Engineer: The surface this nanobody covers is a largely helical patch on an Hpt domain protein from Marinilabiliaceae, formed by the N-terminal stretch and a segment from the middle of the chain.

The target sequence is: MIEKIKKGFINDTLNDLKTIENDLNADMANNAPEGVVEKVFMTVHKIKGTAPMVGIEGLDDIAVKMERVYNAIRNGNLSLSEEIVSNTMKLIPALKAELSNIQQNNLDSEDVNKSLRFFESLI

The starting nanobody is: DVQLVESGGGLVQPGGSLRLSCAASESIFKFWILAWYRQGPGEQRELVAVIAYNGITEYADSVKGRFTISRDNAKNMVYLLMSNLRPEDTAVYYCNRLNKGPWGQGTQVTVSS

Here is the predicted structure of the unmutated complex.
């Protein structure tokens, strides 16, 4: 019943994540491009709101923690840092793997867990 | 919690039309998937129509071509336009976020000669 909706969500979100990866990799020494914080926030906000409804599991914990941190940054309560960017870049592949429905034995689950703990420590 | 309140039901003859409305008590989250369900006497609640944040819609086969779901996030409204109604469309109709509770009281639609 909802396959077109699920497919559209997956494709849109994978494209968003790819854009974020490109923006964050472009040149961290020159600061992140304008709008990237808002882009990350809106992307994980969408994941949190939509993924459970279409039956995509494994994203909620990551999306909630990233959303809280990026919301604080966009509101001026926390500054974007190289450490936040580095940990964001470690979580994005985990989000992409779950959206692609690819079993990912090659993801370092401890590395993902460390990044989640880092995000928890900020808020 | 978001509260969704259904209205617009009534008694209608076969072949008739009704427009159901669903008012949210809070602003509808932009990325939510919104749905209409129905439950006939002694039946399980079934999904009837779905609309995503990007305007994509899907319908149960039993209503395809006769029902149209729409949303207006600025007005906190979800609608179901029902056309060419049949007696088997008789049910209590509910709106909600897809696969979420809690459920409102619904609105009764009765299609009878």
């Amino acid at each position: 019943m909802i396959e077109k909706i699920k497919k559209g969500f997956i494709n849109d979100t994978l494209n968003d994540l790819k854009t974020i990866e490109n923006d964050l990799n472009a040149d961290m020494a020159n600061n992140a491009p304008e709008g990237v914080v808002e882009k990350v926030f809106m992307t994980v906000h969408k994941i949190k709101g939509t993924a459970p409804m279409v039956g995509i599991e494994g994203l909620d914990d990551i999306a909630v923690k990233m959303e809280r941190v990026y919301n604080a940054i966009r509101n001026g309560n926390l500054s974007l840092s190289e450490e936040i960017v580095s940990n964001t870049m470690k979580l994005i592949p985990a989000l992409k793997a779950e959206l692609s429905n690819i079993q990912q034995n090659n993801l370092d689950s401890e590395d993902v867990n460390k990044s989640l703990r880092f995000f928890e420590s900020l808020i | 919690d978001v509260q969704l309140v259904e209205s617009g039901g009534g008694l209608v003859q076969p072949g008739g039309s009704l427009r159901l409305s669903c008012a949210a008590s809070e602003s509808i989250f932009k990325f939510w998937i919104l749905a209409w369900y129905r439950q006939g006497p002694g039946e399980q609640r079934e999904l009837v129509a779905v609309i995503a944040y990007n305007g994509i819609t899907e319908y149960a086969d039993s209503v395809k071509g006769r029902f149209t779901i729409s949303r207006d996030n600025a007005k906190n409204m979800v609608y179901l336009l029902m056309s060419n109604l049949r007696p088997e469309d008789t049910a209590v109709y509910y709106c909600n976020r897809l696969n979420k509770g809690p459920w409102g009281q619904g609105t009764q639609v009765t299609v009878s000669s």

Analyst: All structures and binding changes here come from computation, not experiment. Residues are numbered sequentially along each chain, without an antibody numbering scheme.

Engineer: What does A52K do in the binder's CDR2?

Analyst: Predicted affinity falls sharply. A52 rests against the target's I5, and with lysine there is no reliable binding pose. A long, charged side chain probably cannot fit this snug spot.

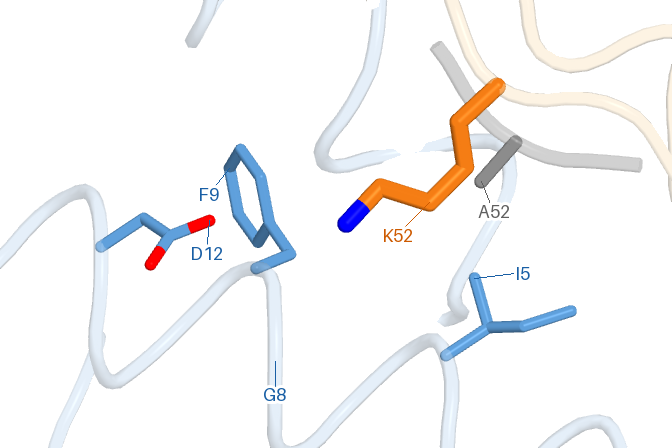
A52K near target I5, G8, F9 and D12, with the old side chain gray, the new one orange and target residues blue. Throughout, dashed lines are the polar contacts of just the one model drawn; a bond that most other predictions lack is treated as absent in the text.

Engineer: And K100D, in CDR3?

Analyst: Predicted binding is essentially unchanged, so the starting design stays. The lysine only grazes target M53, and aspartate makes no lasting contact. Charge seems to matter little at this edge.

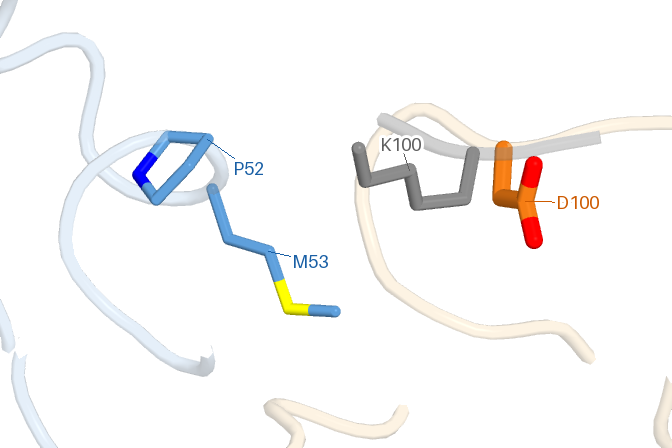
K100D beside target P52 and M53.

Engineer: What about A52S/R97K, in CDR2 and CDR3?

Analyst: The modelled interface improves, making this the best design so far. Serine stays small and keeps alanine's contact with target I5, while lysine lies against target M53 as arginine did. These unchanged contacts don't explain the gain, and neither mutation can be credited alone.

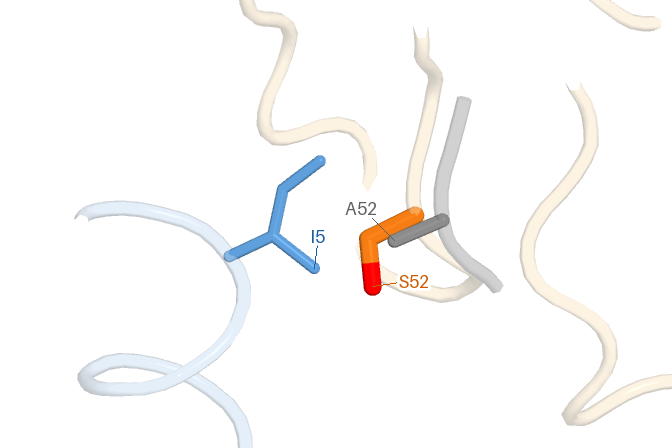
A52S next to target I5.

Engineer: With that pair carried forward, how does F29L fare in CDR1?

Analyst: Predicted affinity holds level, and the mutation is not kept. Leucine loses the ring's contact with target H45, but the binder's F31 picks it up, which may compensate. Binder Y53 also gains contact with target T50, while binder E58 loses a hydrogen bond to the backbone of target I2.

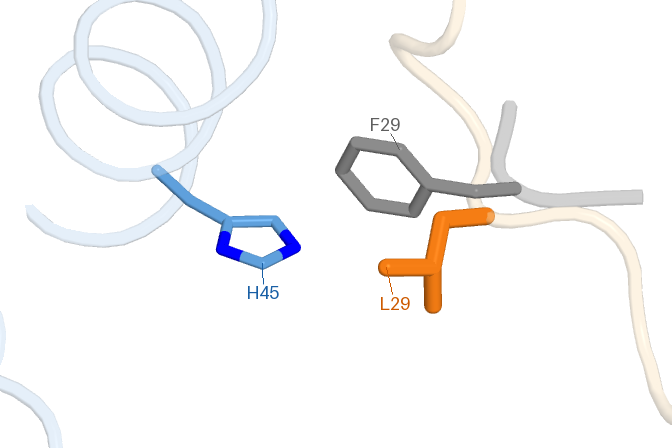
F29L near target H45.

Engineer: What happens with Y53N in CDR2?

Analyst: This variant is a far poorer predicted binder. The tyrosine lies against target F9 and K46, and with asparagine the complex has no dependable pose. A short amide presumably cannot replace a ring that meets both an aromatic neighbor and lysine's hydrocarbon stem.

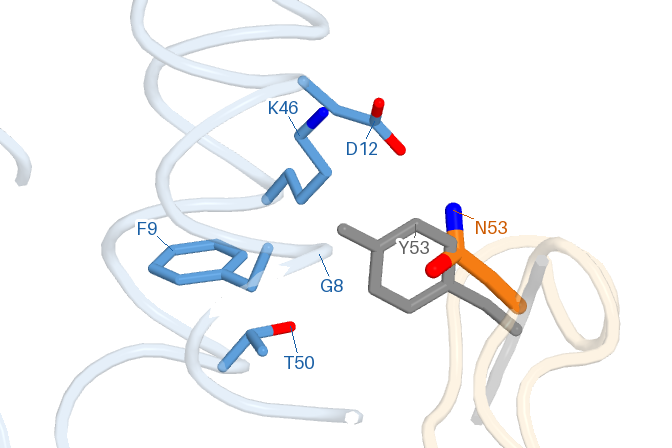
Y53N among target G8, F9, D12, K46 and T50.

Engineer: And I56L, in the same loop?

Analyst: It is predicted to boost binding and joins the best design so far. Isoleucine touches target K4 and I5, whereas leucine touches only K4. Binder F29 gains contact with target G49 and binder Y53 with target T50, though E58's bond to the target's I2 backbone goes. Moving the side chain's branch outward may let the loops settle better.

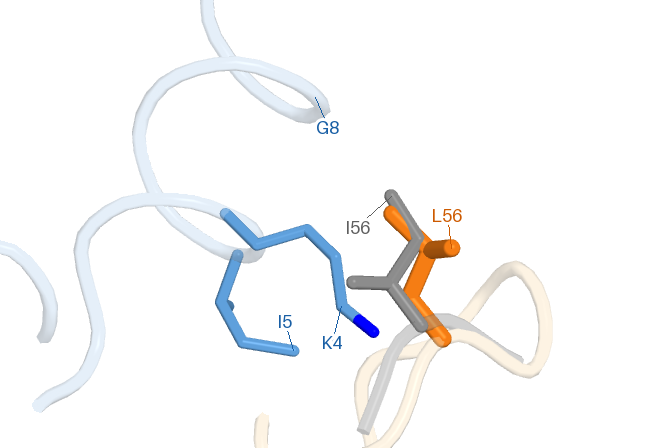
I56L beside target K4, I5 and G8.

Engineer: What does Y53W do on that background?

Analyst: The modelled interface deteriorates badly. Tyrosine now contacts target F9, K46 and T50 and hydrogen-bonds to D12. Tryptophan touches F9, T50 and D12, but loses K46 and the bond. Binder N54 and T57 also lose hydrogen bonds, to target D12 and K4 respectively. Despite some new hydrophobic contacts nearby, the larger ring seems to unsettle CDR2.

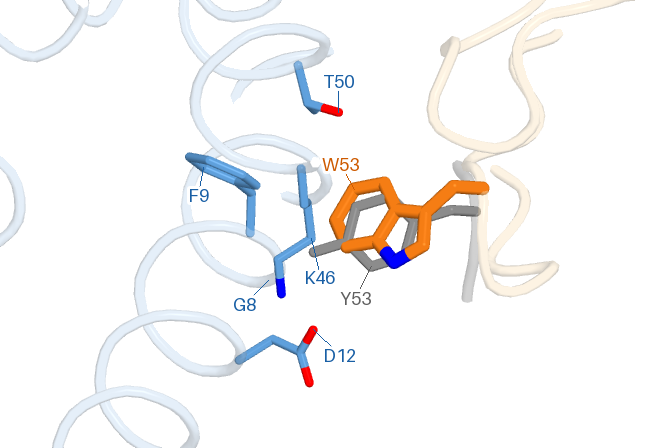
Y53W among target G8, F9, D12, K46 and T50.

Engineer: How about K97W in CDR3?

Analyst: Predicted affinity falls, so lysine stays. Both side chains rest on target M53, and binder W32 even gains contact with target G49. The contacts leave the loss unexplained, though a rigid ring may fit less well than a flexible chain.

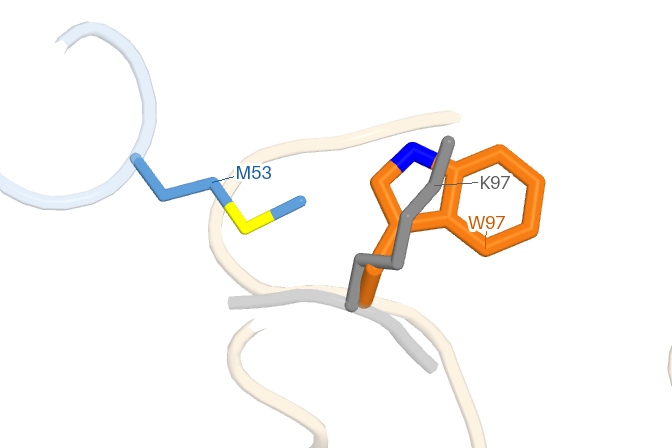
K97W next to target M53.

Engineer: What comes of F29G in CDR1?

Analyst: It gives a better predicted binder and becomes the best design so far. Glycine gives up phenylalanine's contacts with target H45 and G49. Binder V50 gains target I2, but binder I33 loses target I5, and the binder's Y53 and N54 stop hydrogen-bonding to target D12. Those changes hardly explain a gain. Since leucine made no difference, glycine's backbone freedom or lack of bulk may be what helps.

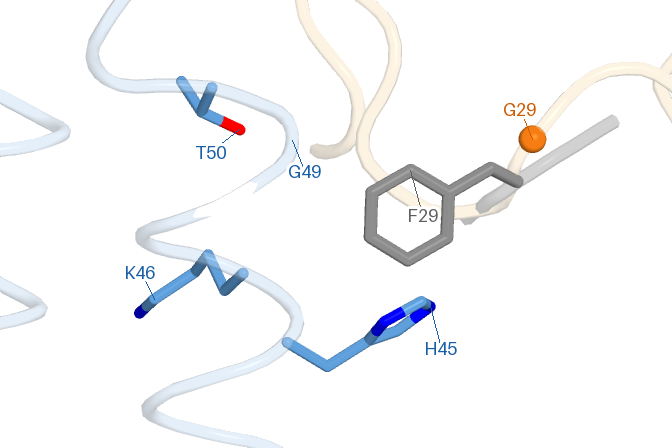
F29G near target H45, K46, G49 and T50.

Engineer: With glycine in place, what does Y59D do in CDR2?

Analyst: The modelled interface is about as good as before, so tyrosine stays. Either residue merely brushes target M1, which suggests that this position contributes little.

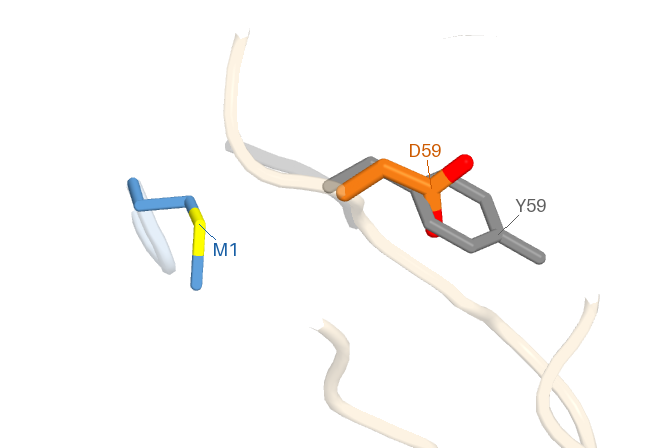
Y59D near target M1.

Engineer: And I33A in CDR1?

Analyst: It is predicted to diminish binding greatly. Isoleucine sits against target T50 and M53, while alanine makes no stable contact. The binder shifts, with its W32 meeting target I5, G8 and F9, its F31 leaving target M42 and H45, and its K30 leaving M42. A methyl group is probably too small to hold the loop in position.

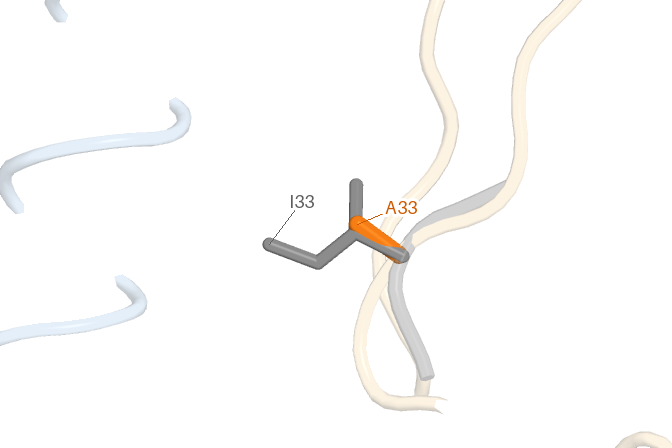
I33A with the old binder laid onto the new pose, and no target residue close enough to draw.

Engineer: What about Y53D in CDR2?

Analyst: Predicted affinity falls. Aspartate forms a salt bridge with target K46, and binder N54 regains its bond to target D12, but the ring's packing against target F9, K46 and T50 is gone. The charge pair may be why this fares less badly than asparagine did in an earlier design, yet it seems a poor substitute for the ring.

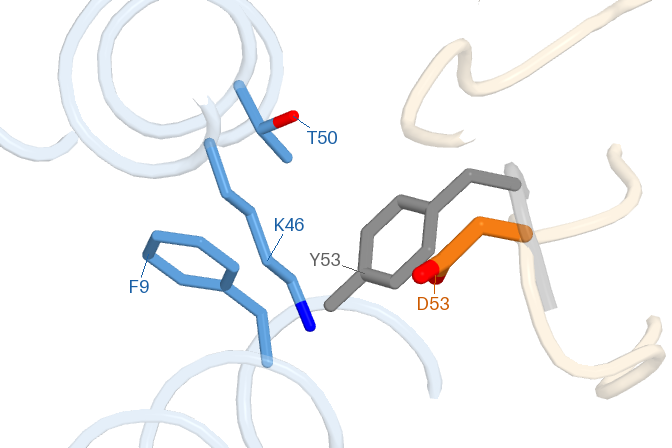
Y53D beside target F9, K46 and T50.

Engineer: How does N54H/L98W fare, in CDR2 and CDR3?

Analyst: The modelled interface deteriorates severely. Position 54 only skims target D12 either way. Tryptophan keeps leucine's contacts with target I2 and M53 and adds a hydrogen bond to the M53 backbone. However, binder E58 loses its bonds to the backbone of target E3 and I5, and binder T57 its bond to target K4. Extra bulk may displace the target's N-terminus, but the two mutations' effects cannot be separated.

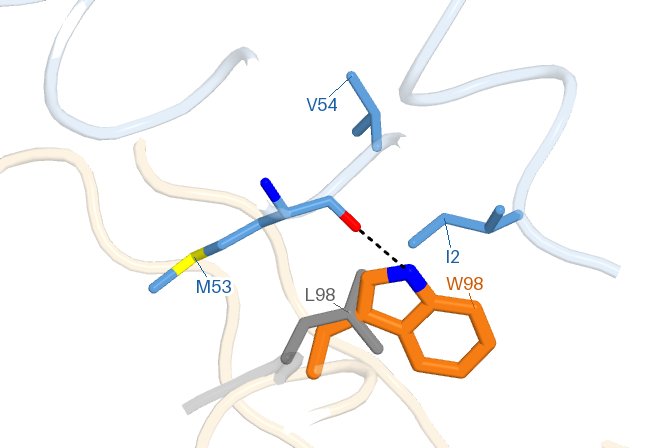
L98W beside target I2, M53 and V54.

Engineer: And F31M in CDR1?

Analyst: That variant is a poorer predicted binder. Phenylalanine spans target M42, H45 and K46, but methionine reaches only K46, although the binder's backbone still hydrogen-bonds to target T50. Binder K30 also loses target M42. A broad, flat ring appears to cover this helix face better than a thin chain.

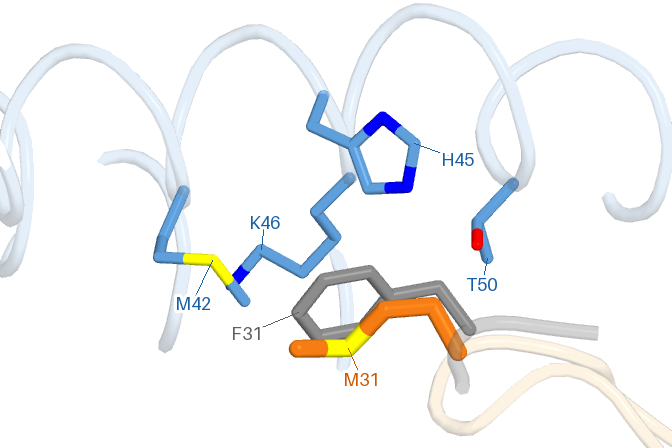
F31M near target M42, H45, K46 and T50.

Engineer: What does K30R do next door?

Analyst: Predicted affinity barely moves, and lysine is retained. Both residues lean on target M42, so either long, positive side chain seems to serve.

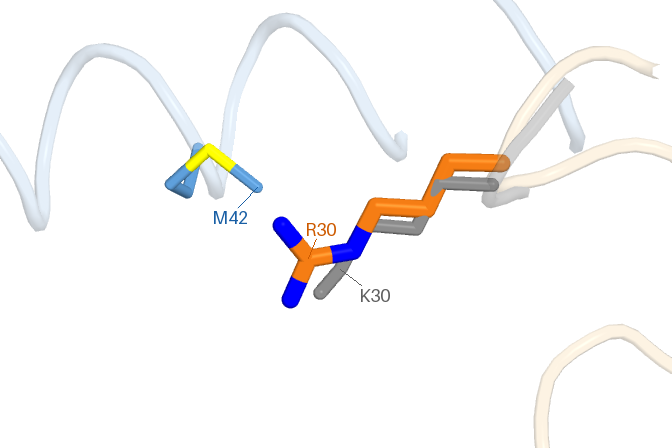
K30R next to target M42.

Engineer: And I33V, also in CDR1?

Analyst: Predicted affinity rises, and valine is kept. It holds on to target M53 while giving up isoleucine's contact with target T50. Given the result with alanine, the site seems to need a branched hydrophobic group, with valine perhaps fitting more comfortably.

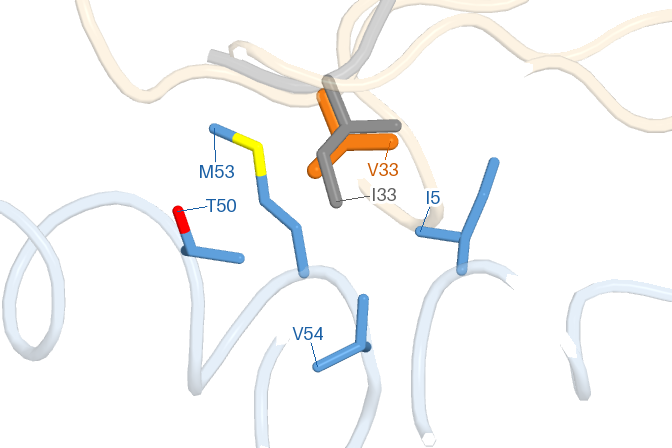
I33V among target I5, T50, M53 and V54.

Engineer: Which design comes out best overall?

Analyst: The one carrying F29G/I33V/A52S/I56L/R97K. It is a far better predicted binder than the start, and its interface is modelled with confidence.

Its sequence is: DVQLVESGGGLVQPGGSLRLSCAASESIGKFWVLAWYRQGPGEQRELVAVISYNGLTEYADSVKGRFTISRDNAKNMVYLLMSNLRPEDTAVYYCNKLNKGPWGQGTQVTVSS

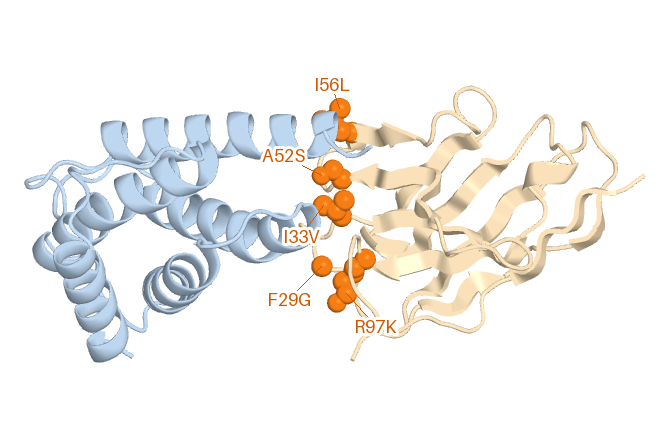
The whole final complex, with the target pale blue, the binder pale orange and side chains that differ from the start as orange spheres.

Engineer: So what does this target want from a binder?

Analyst: The predictions favor closely sized side chains around a few anchors. On the binder, F31 covers target M42, H45 and K46, and Y53 meets target F9, K46 and T50, with both rings beating every replacement tried. The binder's W32, V33, K97 and L98 surround target M53, whose backbone hydrogen-bonds to binder N99. The target's N-terminus rests on the binder's L47, V50, S52 and E58, with E58 hydrogen-bonding to the backbone of target E3, K4 and I5.

Within the binder, the models prefer glycine at 29, valine at 33, a small residue at 52 and leucine at 56, while 30, 59 and 100 tolerate the swaps tried. They disfavor lysine at 52, alanine at 33, methionine at 31, short polar residues at 53, and tryptophan at 53, 97 and possibly 98. A new salt bridge or hydrogen bond does not raise predicted affinity in the variants where it comes with a loss of the surrounding fit.